Researcher: The target is FMN-dependent NADH-azoreductase: MNVSVILGHPYENSFNAAIAKAAAEALEEHGHTVIFHDLYREGFSPVIPKEELVSDHTEDPLVIEHQQEIREADGVIIIHPNWWGQPPAILKGWVDRVLRENVAYTFPEGDNGGGLPIGRLKVKAALVFNTSNTPEKRENEVFGDPLERLWRDCIFDFCGVKVFNRRMFRVIADSSEEDRKQWIFQTKEMVREYFPK

The starting design is an 82-residue minibinder: MEEITAEEFAELAKSSESVKKYKEAMEKHGLDPKNFKLLLDEIPNVLVLYNGKTVYLADADGKVEKYEITGSIETFLGRVLQ

Computed backbone of the complex, before any changes:
Amino acid sequence: MNVSVILGHPYENSFNAAIAKAAAEALEEHGHTVIFHDLYREGFSPVIPKEELVSDHTEDPLVIEHQQEIREADGVIIIHPNWWGQPPAILKGWVDRVLRENVAYTFPEGDNGGGLPIGRLKVKAALVFNTSNTPEKRENEVFGDPLERLWRDCIFDFCGVKVFNRRMFRVIADSSEEDRKQWIFQTKEMVREYFPK
Amino acid sequence: MEEITAEEFAELAKSSESVKKYKEAMEKHGLDPKNFKLLLDEIPNVLVLYNGKTVYLADADGKVEKYEITGSIETFLGRVLQ
């Protein structure tokens, strides 16, 4: 399988980066092809220009590359921290510019967006790994776990991806080395489950 | 992250390729482990050196970054190394 791994953390030696590395390793051990993107290191531009609103194409070579790759991907794995109950701006910009109409989804002729979208991705499974410094009670009982709604429903289900799972590792700031080793092990297990040999 | 002594760091450098590379990076940048508190875990794979509000991050590629922080080391690390 061709699997896109998308990392959204500005520090290359972060725990998010370690999760992304572990996910890529688990995919390769199962014989899958990894298409790896570190959005910060690649300088991905998250700001959608006016020209991309007035037409359905972009002249940004990196955005074009991502659009082509996600159209052909059999799987996608996304890794990012929980910032304000949301992904980092650069990763949200990746959603805005890459998961475009006629790339990731479309509407039937005559529908102006009020009906059900038709998914355009070949993606068979999507995984999202998050880190958080927010305690579980605050995340679930005060914020309502908005990343779950965002990734499962607003993004992947909307694009026709029905096989989805997400894991948030928390509280990173209070974690021991043994906690983080266990979370890396769990990352690899989940990747192997959804992307078998 | 776990604090280690300069002696423990020197001993780990004998058996760990990553720690050997951190030691080489520190030497290249004139950083003596005895002048800092050292934080080292296997994950994330980075050496933290700090003294007061000055923080250095050393990686296995020989890159050393210096920061002056305004809050606690714990707050800084929780944001950067998450």

Where does it sit?

Modeller: Mostly against loops. Binder Leu57, Val80 and Leu81 gather around target Tyr11, while the binder's terminal Gln82 hydrogen-bonds through its backbone to target His9, Phe15 and Asn16. Binder residues 41 to 44 lie along the target helix bearing Glu177, Arg180, Lys181 and Ile184. All structures and binding outcomes here are computed, with no measurements behind them.

Researcher: What do M1L, at the N-terminus, and D59N, in strand 3, do?

Modeller: Predicted binding is reduced. In the parent, binder Met1 grazes target Arg180 and binder Asp59 hydrogen-bonds to target Asn13. The new design cannot be placed reliably, so what becomes of those contacts is unknown.

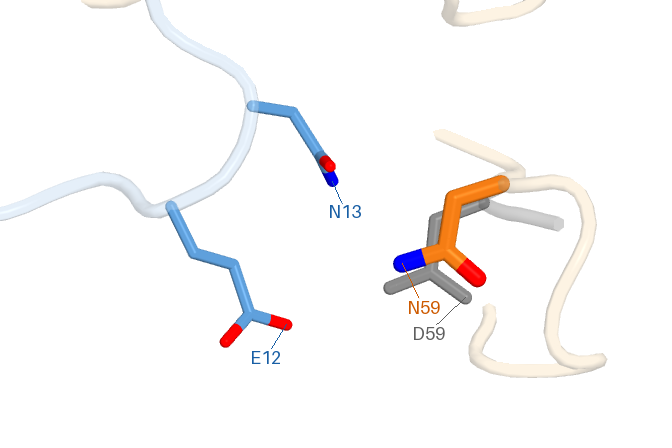
D59N near target Glu12 and Asn13, with the old side chain gray, the new one orange and target residues blue. The close-ups each come from a single predicted structure, whose polar contacts are dashed; the description keeps to bonds found in a majority of the models.

Researcher: And Y22I with M26L, in helix 2?

Modeller: They reduce predicted binding. Neither original residue keeps contact with the target, and the new pose is uncertain, so contacts offer no explanation.

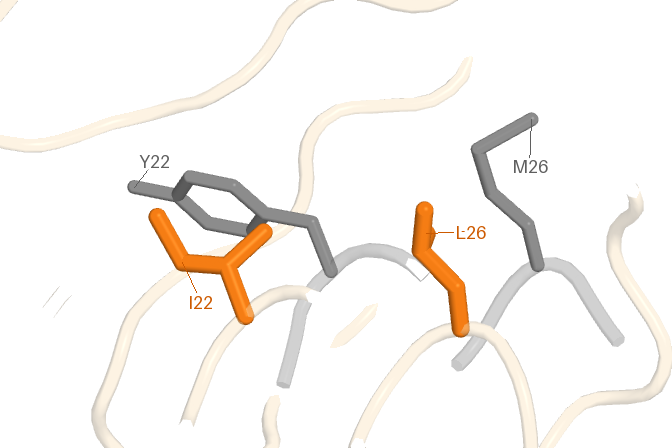
Y22I and M26L, with no target residue near enough to draw.

Researcher: What about D41S in strand 1 and P44M in the following loop?

Modeller: Predicted binding is greatly improved, and this design becomes the parent. Binder Asp41 pairs with target Arg180 but sits beside the like-charged target Glu177; serine instead hydrogen-bonds to that glutamate. Where proline meets only target Arg180, binder Met44 also reaches target Ser14 and Phe15. Less repulsion and broader packing plausibly outweigh the lost salt bridges, including binder Glu42's with target Lys181, though neither substitution can be credited alone.

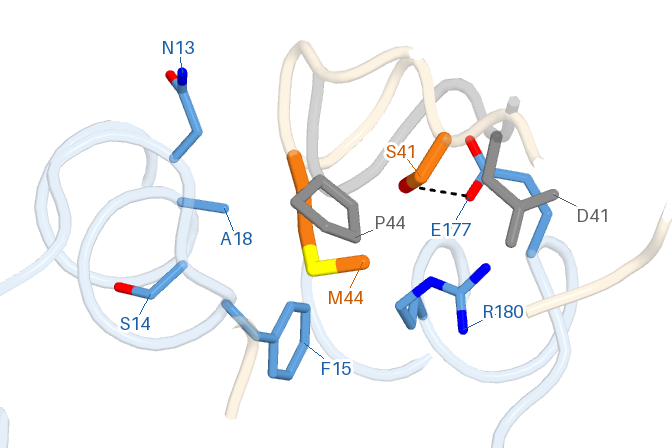
P44M and D41S with target Ser14, Phe15, Glu177 and Arg180.

Researcher: How does that parent take E2N, near the N-terminus, with D59Q?

Modeller: Its predicted binding is reduced. Binder residue 2 shifts from target Ser176 to Glu177. The longer binder Gln59 hydrogen-bonds to target Tyr11 and merely rests against Asn13, so aspartate may suit that spot better.

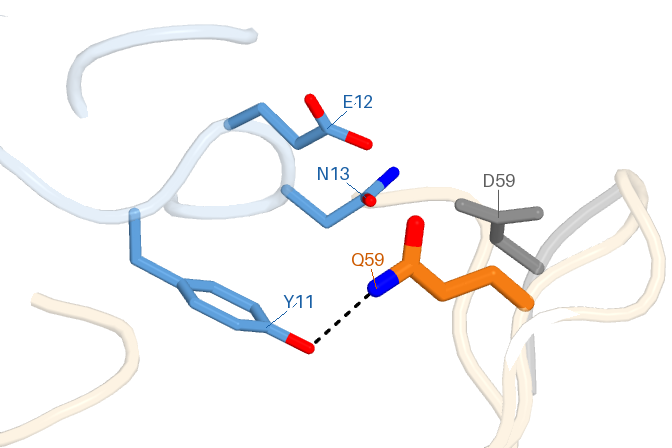
D59Q with target Tyr11, Glu12 and Asn13.

Researcher: V46A in strand 2, with K63E in strand 4?

Modeller: Predicted binding is sharply reduced. Binder Lys63 forms a salt bridge with target Glu12, whereas glutamate makes no lasting contact. Charge reversal is a likely cause, although trimming binder Val46, at the fringe of the interface, could contribute.

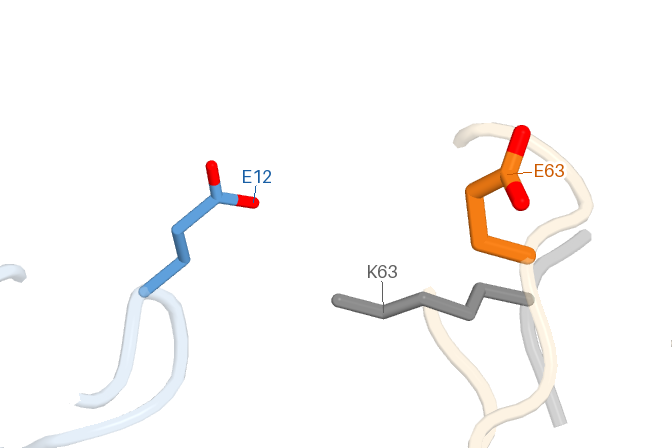
K63E with target Glu12.

Researcher: Suppose the loop takes E42Q and M44R.

Modeller: That greatly reduces predicted binding. Binder residue 42 loses its backbone hydrogen bond to target Glu177. Binder Arg44 trades methionine's packing for contact with target Asn13 and brings positive charge near target Arg180, which probably repels it.

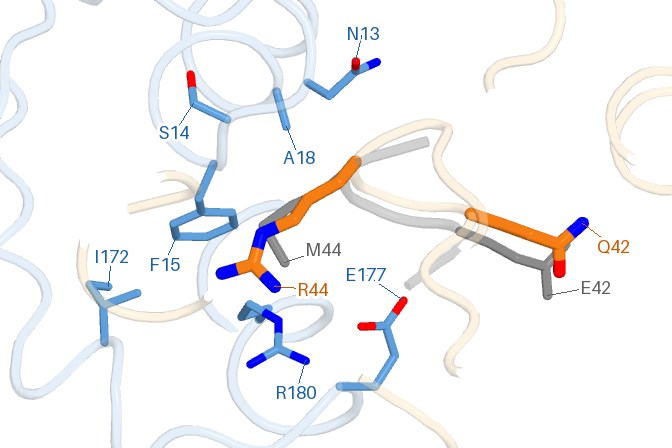
M44R and E42Q with target Asn13, Phe15, Glu177 and Arg180.

Researcher: What of N45Q in strand 2 and E65L in strand 4?

Modeller: Predicted binding is reduced. Binder Leu65 removes a like charge near target Glu12 and leans on Tyr11, while binder residue 45 stays peripheral. However, binder Gln82 loses hydrogen bonds to target Trp83 and the Thr131 backbone, which may outweigh the local gain.

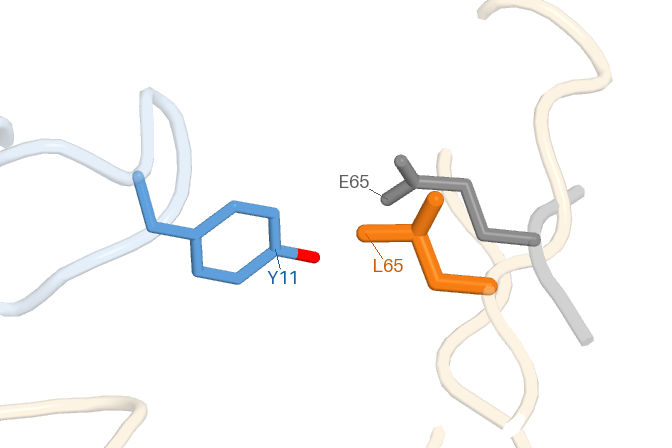
E65L with target Tyr11.

Researcher: And E2Q with L57F, in strand 3?

Modeller: Predicted binding is essentially unchanged, so the parent stays. Binder Gln2 gives up contact with target Ser176, and binder Phe57 lies against target Tyr11 as leucine does. Either hydrophobic side chain seems acceptable beside that ring.

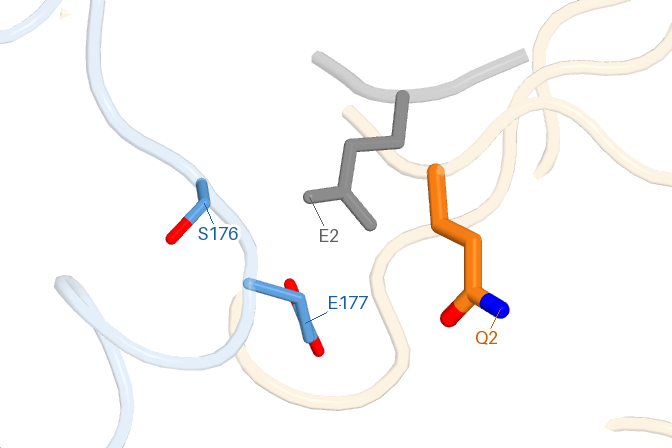
E2Q with target Ser176 and Glu177.

Researcher: What happens with E65K and, at the C-terminus, Q82R?

Modeller: A large reduction in predicted binding follows. Binder Gln82 fits against target Pro81, Thr131 and Ile172, hydrogen-bonding to Trp83 and Thr131. Arginine retains only backbone bonds to target His9 and Asn16, suggesting that it fits poorly where a neutral amide sits well. Binder Lys65 hardly reaches target Glu12.

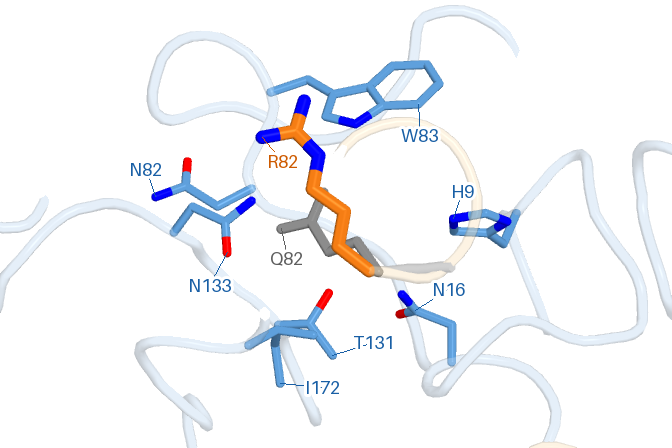
Q82R with target His9, Asn16, Trp83, Thr131 and Ile172.

Researcher: L40K and S41V, both in strand 1?

Modeller: Predicted binding is strongly reduced. Binder residue 40 only brushes target Glu177 either way, but binder Val41 lacks the hydroxyl that bonds to that glutamate. A restored salt bridge between binder Glu42 and target Lys181 apparently cannot compensate.

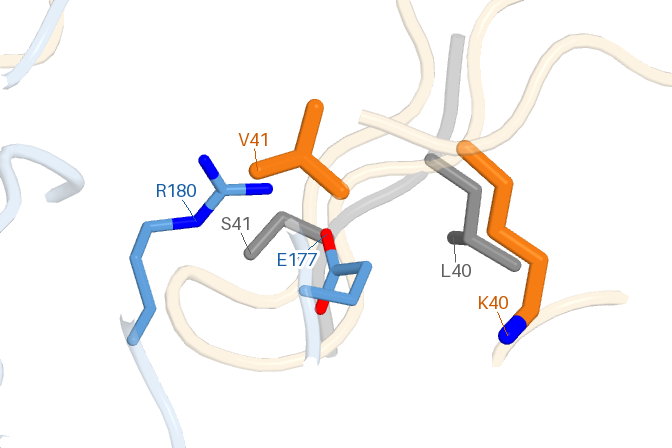
S41V and L40K with target Glu177 and Arg180.

Researcher: How about A58V in strand 3 and G78A in helix 3?

Modeller: Predicted binding is improved, and both carry forward into the new parent. Their contacts do not explain it: binder residue 58 has no stable target partner, and binder residue 78 keeps its backbone hydrogen bond to target Asn133. Valine favors strands and alanine favors helices, so the fold may be steadier.

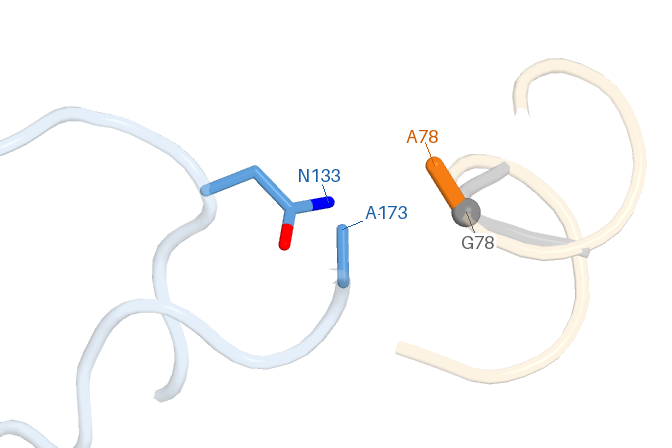
G78A with target Asn133 and Ala173.

Researcher: What does M44S do alongside L57F?

Modeller: The pair greatly reduces predicted binding. Binder Ser44 hydrogen-bonds to target Asn13 but gives up methionine's packing against target Ser14, Phe15 and Arg180. Binder Phe57 still meets target Tyr11 and is tolerated in the earlier design, making the lost methionine the likelier cause.

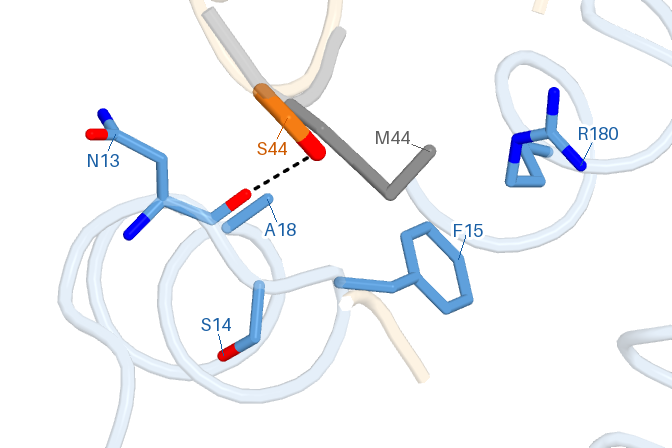
M44S with target Asn13, Ser14, Phe15 and Arg180.

Researcher: And E42M with L57A?

Modeller: Predicted binding is much reduced. Binder Met42 preserves the backbone bond to target Glu177, but binder Ala57 no longer reaches target Tyr11, and binder Asp59 loses its bond to target Asn13. That suggests position 57 needs some bulk.

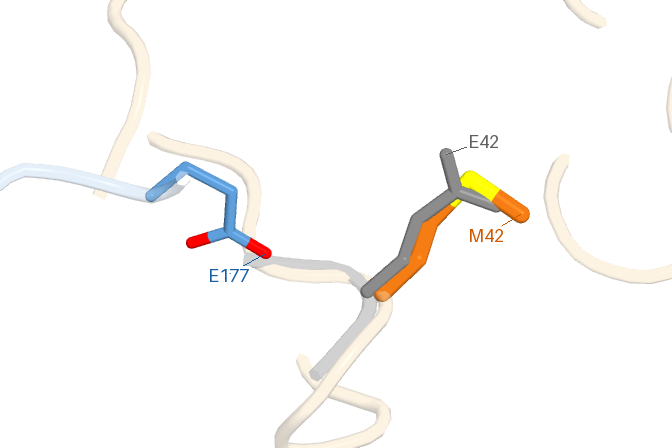
E42M with target Glu177.

Researcher: What about E2M with L57P?

Modeller: Here predicted binding is severely reduced. In this parent, binder Glu2 touches target Ser176 and Glu177 and forms a salt bridge with Arg180; methionine keeps none of this. Binder Pro57 still contacts target Tyr11, but proline lacks a backbone NH and may distort the strand.

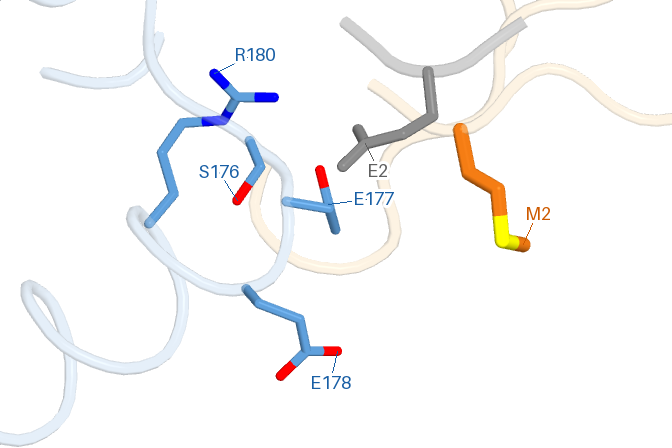
E2M with target Ser176, Glu177 and Arg180.

Researcher: I43V in the loop, together with A78H?

Modeller: They reduce predicted binding, for no clear reason in the contacts. Binder Val43 keeps isoleucine's partners, including target Phe15 and Ile184, and binder His78 adds contacts with target Asn133 and Ala173. Perhaps valine fills the space less well, or histidine suits the helix less.

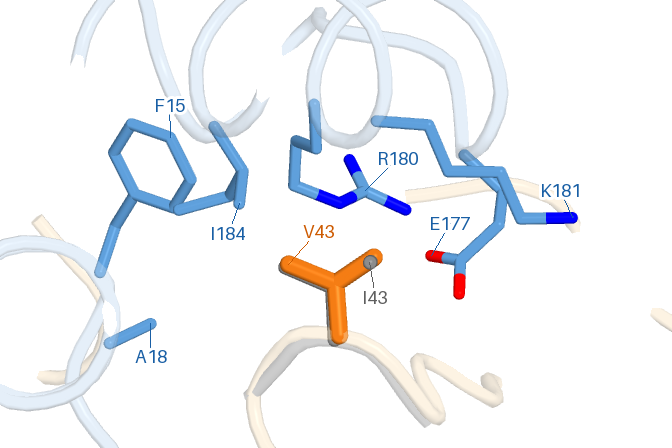
I43V with target Phe15, Glu177, Arg180, Lys181 and Ile184.

Researcher: How do M44E and K63E fare?

Modeller: Predicted binding is greatly reduced. Binder Glu44 gains a salt bridge with target Arg180 but lies near the negative target Glu177, while binder residue 63 again loses its pairing with target Glu12. With K63E present, the cost of M44E itself is unclear.

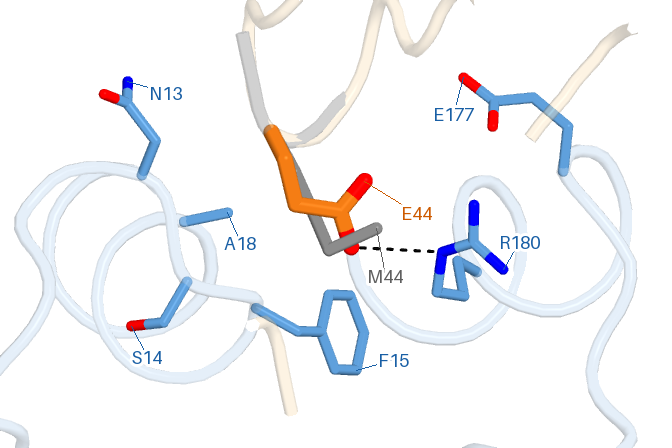
M44E with target Asn13, Phe15, Glu177 and Arg180.

Researcher: And E2K with Q82Y?

Modeller: That design has sharply reduced predicted binding. Binder Lys2 loses glutamate's contacts, including the bridge to target Arg180. Binder Tyr82 touches target Ile172 and bonds to Arg180, but abandons glutamine's hydrogen bonds to target Phe15, Asn16, Trp83 and Thr131. The ring is probably too bulky for that niche.

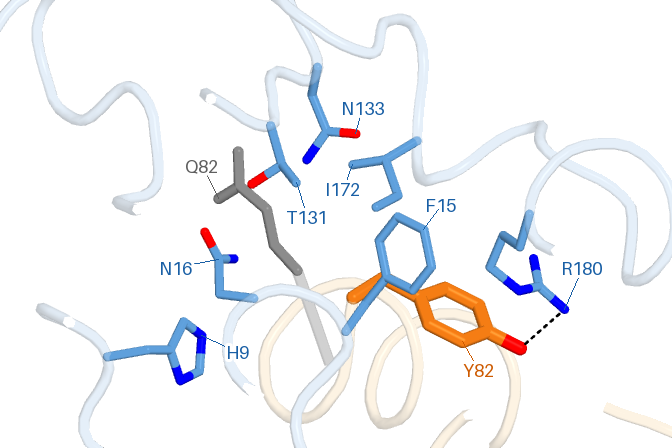
Q82Y with target Phe15, Asn16, Thr131, Ile172 and Arg180.

Researcher: What do S41P and L57I give?

Modeller: Reduced predicted binding. Binder Ile57 stays against target Tyr11, but binder Pro41 cannot make serine's hydrogen bond to target Glu177, and binder Asp59 loses its bond to target Asn13. Either loss could matter.

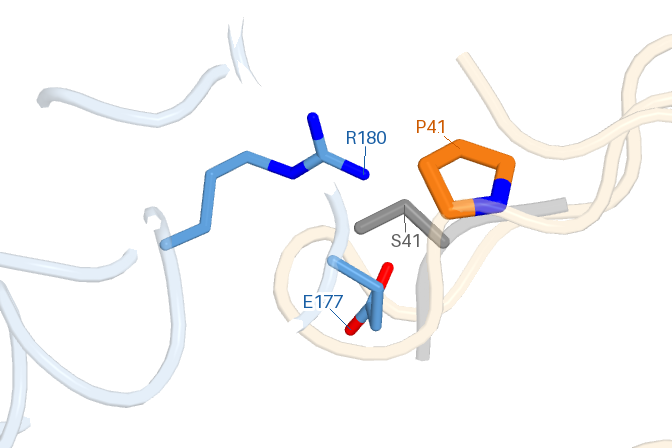
S41P with target Glu177 and Arg180.

Researcher: Which design comes out best overall?

Modeller: The one carrying D41S, P44M, A58V and G78A, whose predicted binding is greatly improved over the start: MEEITAEEFAELAKSSESVKKYKEAMEKHGLDPKNFKLLLSEIMNVLVLYNGKTVYLVDADGKVEKYEITGSIETFLARVLQ

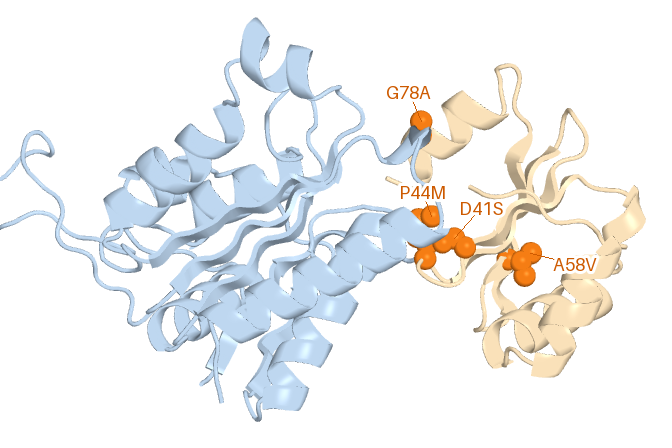
The final complex, with the target pale blue, the binder pale orange and side chains that differ from the start as orange spheres.

Researcher: So what does this target want from a binder?

Modeller: Substitutions come in pairs here, so individual preferences are inferences. The predictions favor substantial hydrophobic side chains at binder positions 43 and 44, isoleucine and methionine, covering target Phe15 and Arg180, with a small hydrogen-bond donor at 41 for target Glu177. Target Tyr11 is best met by leucine or phenylalanine at binder position 57, alongside binder Val80 and Leu81.

Among polar contacts, they favor binder Gln82 bonding to target Trp83 and Thr131, binder Lys63 opposite target Glu12, and binder Asp59 beside target Asn13. Binder Val58 and Ala78 help as a pair, possibly through the fold.

They disfavor charged or small polar residues at binder position 44, losing the hydroxyl at 41, alanine or proline at 57, an acid at 63, and larger side chains at 82. In these predictions, a new hydrogen bond or salt bridge seldom makes up for disturbing those positions.